# Tuning a minibinder against a DUF5666 protein

The starting design is a helical, 91-residue minibinder set against a DUF5666 domain-containing protein from Gammaproteobacteria.

Target sequence: MLKLKAAARHTLLLAGFISGAAHAKNIKWQVDIEGQPPLSGTMVMPSKMGPLTNFNLIGANAMVSFGVKGESPTEPYSAQVLYLDSKLACHRGAGDVQTDEVQLSHEHDKIMISGTIGCRKGDGEVVMHPIAGWFFK

Starting binder: MSKEMKKLLKKNKEFKKGKSKFFIDEDNINYKKASNLNKEEATFAAAIVADRAFKAIEKYEKGKISKKEMNKRIDKLRDQLTFLAKRIKKL

This is the structural model for those sequences.
């Protein structure tokens, strides 16, 4: 069954690409927020703010950040999410509802993201959007 | 956290300590100096912008600033991120 071998080759190619990217510090991520273009990139920048460790996923026109307590996410737990682009600010406290945290979980070498996020344009109405994605730890 | 990410975290901390002239105060950066950042430095600066946004949220949740003031600070930080993201893209 040559089709199964081709799928395995694609998996190995990604692993080989990731290994080569380690010399170039290339760490992939993908995030989808309903109503926005898909976001992806190869840069995850960690930072620390008080008790939070932030994983900052830097894209061409936007940044999405996940603030977790401690050095690494453990499953399952919530993270504070921040999304900023030229028009939108999505963050905890934007709306009246405390449902703008995301859940993080581990699947192999990825940290998986799911949840909802509240977004505003300036002082406008807050709209809740599903968010999903992943990044390599 | 991976070893690679731990190294980046250490570099980010050193950048923050050494670049106080880049960040005039809590909500502002020196855009003239920011236009001279290389790609690595610009990514560290973007992470600091995110940290400041998380800090504004924390202050609001502790009752230290109003929602309006939190949103004002975050919108300024959004503008800073937009500048840095465009620079990172070009580099």
């Amino acid at each position: 069954m040559l089709k199964l071998k081709a799928a395995a080759r694609h998996t190995l190619l990604l692993a080989g690409f990731i290994s080569g990217a380690a010399h170039a510090k290339n760490i992939k991520w993908q995030v989808d927020i309903e109503g926005q273009p898909p976001l992806s990139g190869t840069m995850v920048m960690p930072s620390k703010m008080g008790p939070l460790t932030n994983f900052n996923l830097i894209g061409a026109n936007a940044m999405v950040s996940f603030g977790v307590k401690g050095e690494s996410p453990t499953e399952p737990y919530s993270a504070q999410v921040l999304y900023l682009d030229s028009k939108l600010a999505c963050h905890r406290g934007a709306g009246d509802v405390q449902t703008d945290e995301v859940q993080l979980s581990h699947e192999h070498d990825k940290i998986m993201i799911s949840g909802t996020i509240g977004c505003r344009k300036g002082d406008g109405e807050v709209v809740m959007h599903p968010i999903a994605g992943w990044f390599f730890k | 956290m991976s070893k690679e990410m731990k190294k980046l975290l250490k570099k980010n901390k050193e950048f923050k300590k050494g670049k106080s002239k880049f960040f005039i105060d809590e909500d502002n950066i020196n855009y003239k100096k920011a236009s001279n950042l290389n790609k690595e430095e610009a990514t560290f600066a973007a992470a600091i912008v995110a940290d400041r946004a998380f800090k504004a949220i924390e202050k609001y949740e502790k009752g230290k600033i109003s929602k309006k003031e939190m949103n004002k600070r975050i919108d300024k930080l959004r503008d800073q991120l937009t500048f840095l993201a465009k620079r990172i893209k070009k580099l």

The binder lies mostly across the target's strands. In helix 1, its Met5, Leu8 and Leu9 cover the stretch from target Val44 to Ser47. Helix 3 supplies Asp51, which hydrogen-bonds to target Ser47 and Asn54, and Phe54, which nestles among target Leu52, Asn54, Ser65, Gly67, Gln80 and Leu82. Helix 4 reaches several loops and forms salt bridges with target Asp96 and Arg120.

All structures and outcomes here are computed by a model, and none has been checked by experiment. Each candidate makes one or more swaps in the current lead, the best binder so far, and is compared with it.

## Isoleucine 57 to valine

What happens when this helix 3 side chain loses a carbon?

Result: The candidate scores level with the starting design, which remains the lead. Valine rests against target His91 and Arg92 as isoleucine does, so the extra carbon appears dispensable.

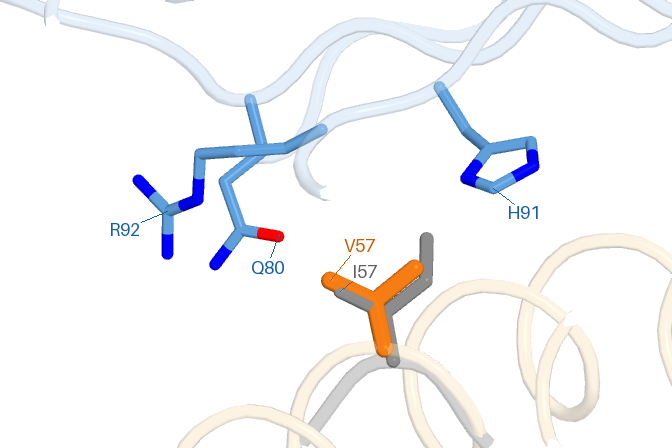
Isoleucine 57 (gray) to valine (orange), with target Gln80, His91 and Arg92 in blue. Throughout, dashed lines are the polar contacts of just the one model drawn; the text follows the consensus of the predictions, so the two can differ.

## Alanine 85 to leucine

How does a larger nonpolar residue fare late in helix 4?

Result: The swap is predicted to strengthen binding and is carried forward. Alanine only grazes target Gly59 and Ala60, whereas leucine settles against Asn61 and Ala62 in the same loop. Binder Lys89 also gains a hydrogen bond to target Asn61. The longer side chain probably fills space that alanine leaves open.

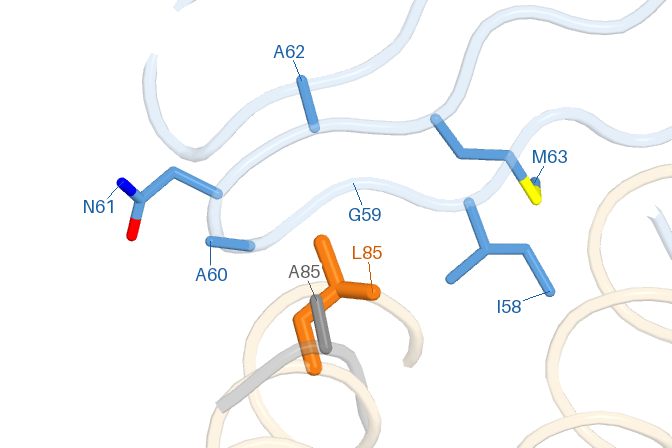
Alanine 85 to leucine, beside target Ile58 through Met63.

## Methionine 70 to tyrosine, isoleucine 74 to serine

What comes of pairing an aromatic ring with a small polar residue in helix 4?

Result: This candidate scores far below the current lead and is dropped. Tyr70 hydrogen-bonds to target His91 but lacks methionine's contact with target Gly93. Ser74 makes no lasting contact, where isoleucine leans on that same histidine, and binder Ala53 and Phe54 lose target Leu82. Disturbed nonpolar packing is a plausible cause, though this pair alone cannot separate the swaps.

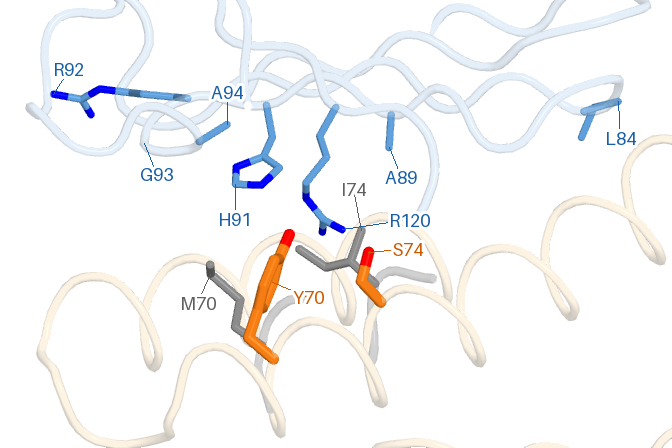
Methionine 70 to tyrosine and isoleucine 74 to serine, near target Leu84, His91, Gly93 and Arg120.

## Alanine 53 to glycine

Does this methyl group on helix 3 matter?

Result: Predicted binding is essentially unchanged, and the lead keeps alanine. Glycine gives up most of the contact with target Leu82, while binder Phe54 picks up target Phe66 and Val81, perhaps compensating.

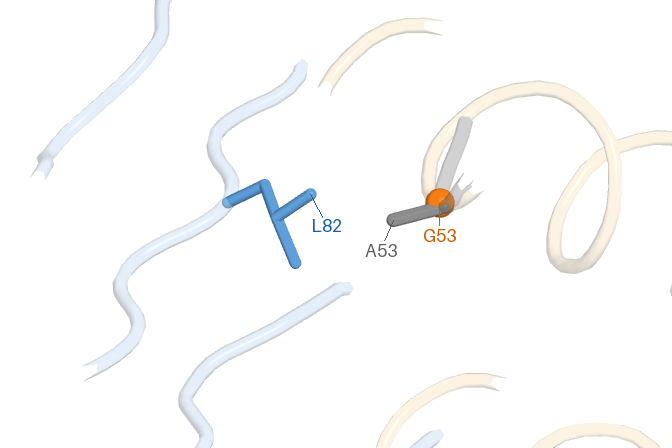
Alanine 53 to glycine, opposite target Leu82.

## Phenylalanine 54 to threonine, leucine 85 to valine

How do smaller, branched residues fare in helices 3 and 4?

Result: The pair is predicted to weaken binding and is set aside. Thr54 hydrogen-bonds to target Asn54 but loses the ring's contacts with target Leu52, Ser65, Gly67 and Leu82. Val85 touches target Ala60 in place of Ala62, and binder Lys89 loses its hold on that loop. Either swap could be responsible.

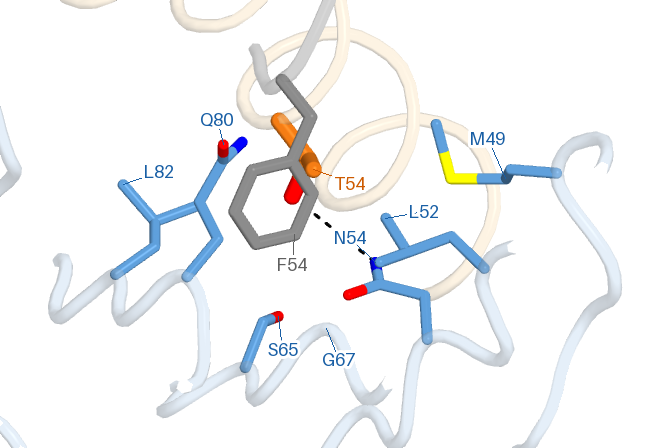
Phenylalanine 54 to threonine, among target Leu52, Asn54, Ser65, Gln80 and Leu82.

## Aspartate 51 to serine, phenylalanine 54 to tyrosine

What if both helix 3 positions carry hydroxyl groups?

Result: The predicted effect is neutral, so the lead stands. Ser51 preserves the hydrogen bonds to target Ser47 and Asn54, suggesting that they need no charge. Tyr54 retains most of the ring's packing and adds hydrogen bonds to the target backbone from Ser65 to Gly67. These may only repay the cost of removing the hydroxyl from water.

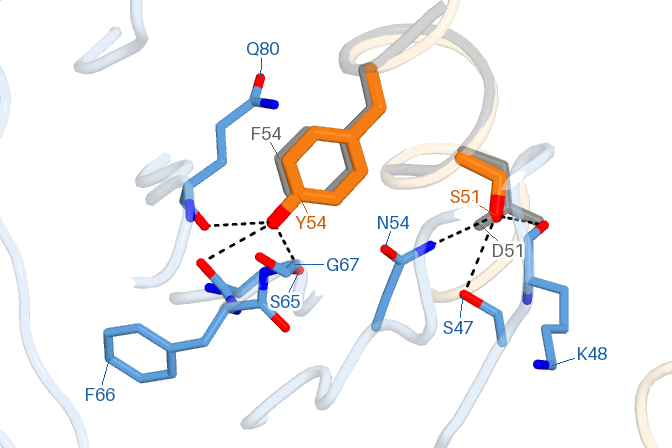
Phenylalanine 54 to tyrosine and aspartate 51 to serine, with target Ser47, Asn54 and Ser65 through Gly67.

## Alanine 50 to isoleucine

What does more nonpolar bulk do here in helix 3?

Result: The candidate scores about even with the lead and is not kept. Alanine touches target Met63, and isoleucine extends to target Leu82 and Leu84 as well. The contacts do not explain why this apparent hydrophobic match brings no gain.

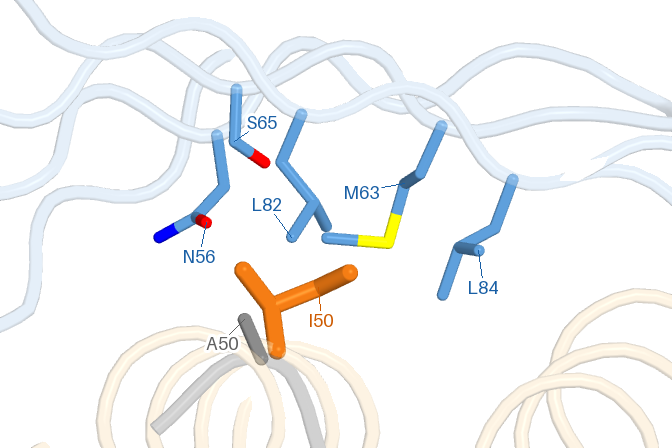
Alanine 50 to isoleucine, facing target Met63, Leu82 and Leu84.

## Methionine 70 to tyrosine

How does this helix 4 swap behave alone?

Result: By the model, binding is about as likely as before, and methionine stays. Tyrosine keeps the contacts with target His91 and Gly93 and hydrogen-bonds to His91 and the Arg92 backbone, while binder Asn71 loses a hydrogen bond to target Arg120. The earlier large drop therefore seems to stem from binder Ser74, alone or combined with tyrosine.

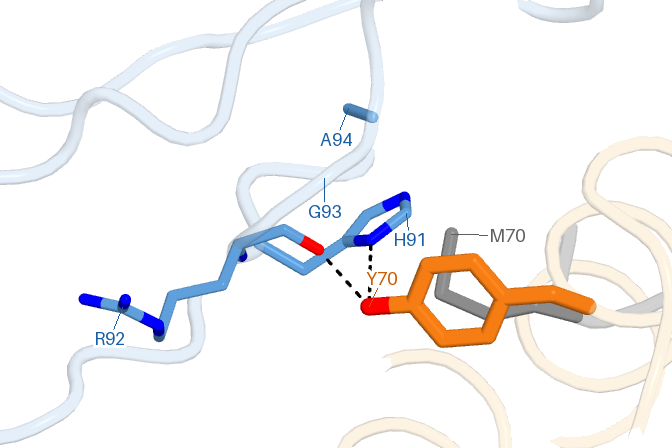
Methionine 70 to tyrosine, alongside target His91 through Ala94.

## Tyrosine 60 to leucine

What follows when leucine replaces this ring on helix 3?

Result: Predicted binding holds steady, and the lead is unchanged. Both residues merely brush target Gly93, so little seems to be at stake.

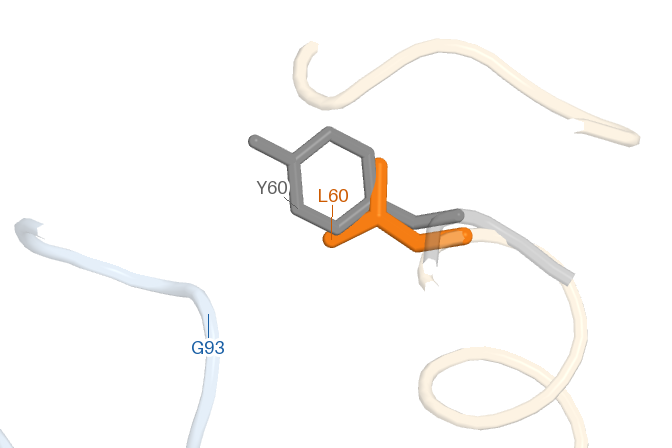
Tyrosine 60 to leucine, near target Gly93.

## Isoleucine 74 to valine

What if this helix 4 residue shrinks but stays nonpolar?

Result: The candidate scores on a par with the lead, which retains isoleucine. Valine only skims target Leu84, Ala89, His91 and Arg120. Since isoleucine's firmer contact with the histidine can be spared, the trouble with serine may lie in its polarity or still smaller size.

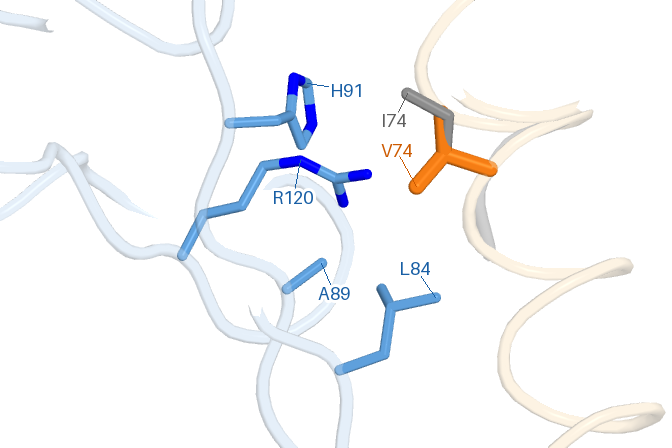
Isoleucine 74 to valine, amid target Leu84, Ala89, His91 and Arg120.

## Alanine 46 to asparagine, leucine 81 to asparagine

How do amides fare at these nonpolar positions in helices 3 and 4?

Result: There is no clear predicted effect, and the pair is not adopted. Asn46 meets target Met63 more fully than alanine does. Asn81 keeps leucine's contacts with target Met63 and Leu84 and hydrogen-bonds to the latter's backbone, which may offset the cost of burying an amide.

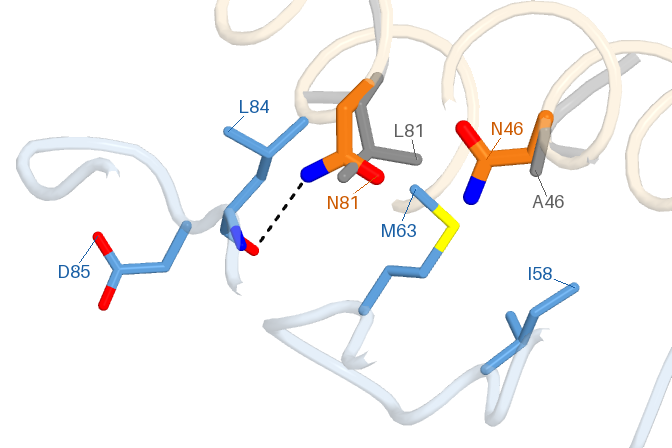
Leucine 81 to asparagine and alanine 46 to asparagine, with target Ile58, Met63, Leu84 and Asp85.

## Arginine 78 to asparagine, leucine 85 to histidine

What do a shorter side chain and a polar ring do in helix 4?

Result: The candidate scores much like the lead, which stays. Asn78 loses arginine's contacts with target Asp85 and Lys87 but still hydrogen-bonds to the target's Ser86 backbone. His85 covers target Asn61 and Ala62 as leucine does, and adds Met63. Both seem to preserve the main roles of their positions.

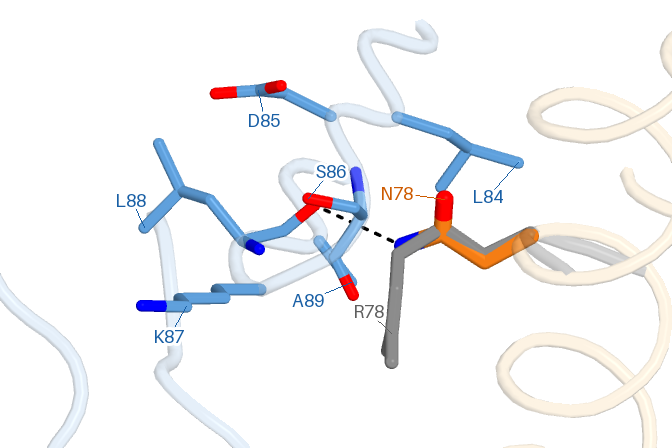
Arginine 78 to asparagine, beside target Leu84 through Ala89.

## Glutamate 4 to aspartate

Does the length of this acidic residue in helix 1 matter?

Result: The swap is predicted to leave binding much the same and is not retained. Glutamate has no stable partner, and aspartate's new contact with target His23 appears too peripheral to count.

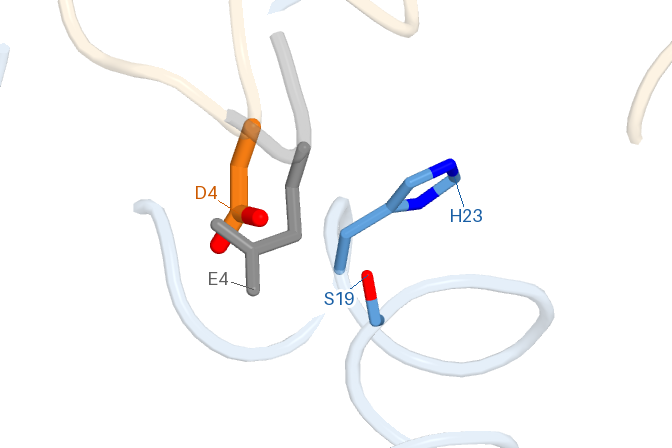
Glutamate 4 to aspartate, with target Ser19 and His23.

## Asparagine 12 to tyrosine, leucine 81 to asparagine

What comes of a ring in helix 1 together with an amide in helix 4?

Result: The pair is predicted to improve binding, and both swaps join Leu85 in the current lead. Tyr12 trades a hydrogen bond to the target's Pro46 backbone for packing against target Met45 and Ser47. Asn81 again adds a bond to the target's Leu84 backbone.

Aromatic rings often sit well against methionine, and the earlier pair containing Asn81 is neutral, which hints at a role for Tyr12. Neither swap is tested alone, however, so the gain belongs to the pair.

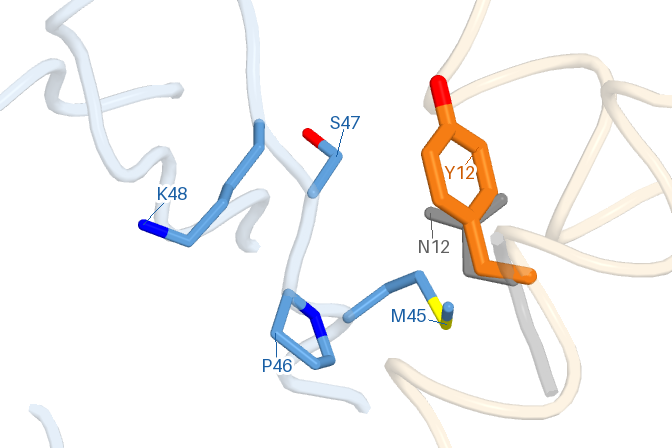
Asparagine 12 to tyrosine, along target Met45 through Lys48.

## Lysine 67 to arginine

How does a broader positive group fare early in helix 4?

Result: The predicted effect is negligible, and lysine stays. Arginine keeps the salt bridge to target Asp96 and shifts the backbone hydrogen bond from target Gly95 to Gly93. Its added packing may be balanced by losses elsewhere, including that of binder Ile57 against target Arg92.

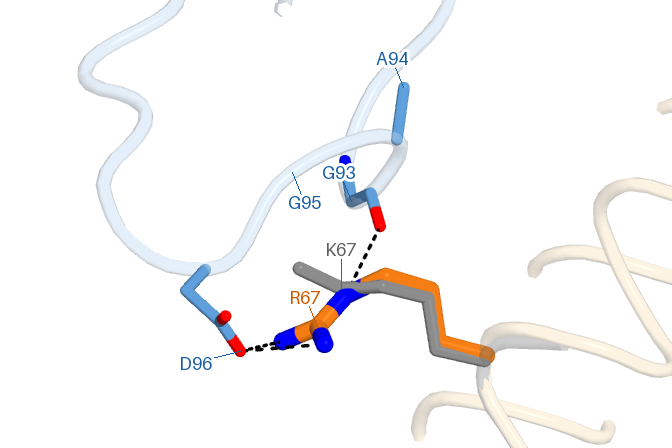
Lysine 67 to arginine, beside target Gly93 through Asp96.

## Phenylalanine 44 to tyrosine, lysine 89 to serine

What if helix 3 gains a hydroxyl while helix 4 loses a charge?

Result: This candidate scores roughly level with the lead and goes no further. Either ring at position 44 lies against target Met45. Ser89 gives up lysine's contacts with target Ala60 and Asn61, suggesting that they contribute little.

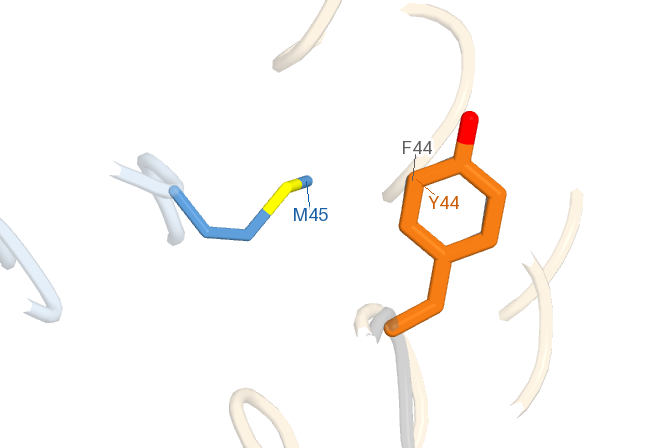
Phenylalanine 44 to tyrosine, next to target Met45.

## Alanine 47 to valine, arginine 78 to lysine

What do added bulk in helix 3 and a different positive group in helix 4 change?

Result: Binding is predicted to be neither stronger nor weaker, so the lead holds. Val47 firms up alanine's faint contacts with target Met45 and Asn56, while binder Ala50 loses target Met63, possibly an even trade. Lys78 maintains arginine's hydrogen bond to the target's Ser86 backbone.

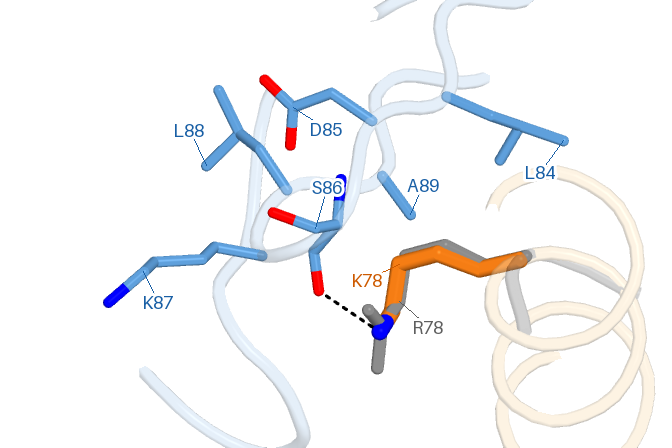
Arginine 78 to lysine, with target Leu84 through Ala89.

## Glutamate 4 to aspartate, isoleucine 88 to tyrosine

How does the shorter acid in helix 1 combine with a ring late in helix 4?

Result: The model finds binding about equally likely, and neither swap is kept. Asp4, like glutamate, has no lasting partner here. Tyr88 rests on target Ile58 and Gly59, where isoleucine hardly reaches the target. The contacts leave the lack of gain unexplained.

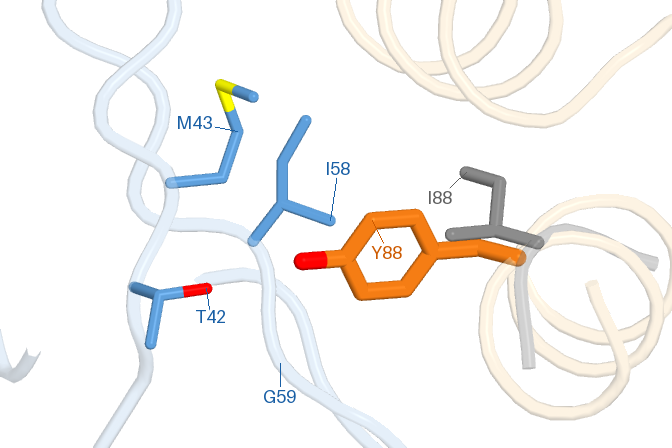
Isoleucine 88 to tyrosine, near target Thr42, Met43, Ile58 and Gly59.

## Lysine 67 to phenylalanine, arginine 78 to lysine

What happens when one helix 4 charge is removed and another reshaped?

Result: The candidate scores close to the lead and does not replace it. Phe67 loses lysine's salt bridge and hydrogen bond but lies along target Ala94, Gly95 and Asp96, while binder Tyr60 gains a hydrogen bond to that aspartate. Lys78 again holds the target's Ser86 backbone. The salt bridge thus appears replaceable.

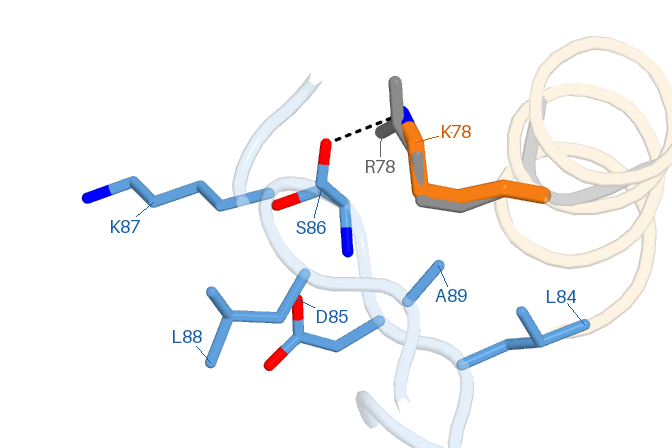
Arginine 78 to lysine, alongside target Leu84 through Ala89.

## Which design ranks highest?

The best design combines alanine 85 to leucine, asparagine 12 to tyrosine and leucine 81 to asparagine. It scores far above the start, and its interface is predicted with confidence.

Final binder: MSKEMKKLLKKYKEFKKGKSKFFIDEDNINYKKASNLNKEEATFAAAIVADRAFKAIEKYEKGKISKKEMNKRIDKLRDQNTFLLKRIKKL

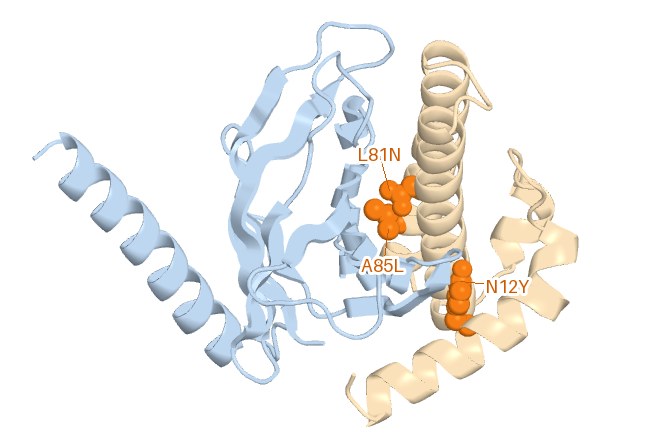
The final complex, with the target pale blue, the binder pale orange and the swapped side chains as orange spheres.

## What does this target want from a binder?

The predictions favor broad packing across the target's strands, extended onto a neighboring loop. At the center, they favor an aromatic ring at binder position 54, a hydrogen-bonding residue at 51 and a nonpolar side chain at 74. Toward the edges, they favor a residue at 85 large enough to reach target Asn61 and Ala62, such as leucine, and the pairing of binder Tyr12 on target Met45 with binder Asn81 at the target's Leu84 backbone.

Binder positions 67 and 78 appear flexible, accepting several side chains that stay in touch with their target loops. Extra contacts alone often bring no predicted gain. The changes to avoid appear to be small polar residues at binder positions 54 and 74, and perhaps a shorter residue at 85, though each is seen only alongside another swap.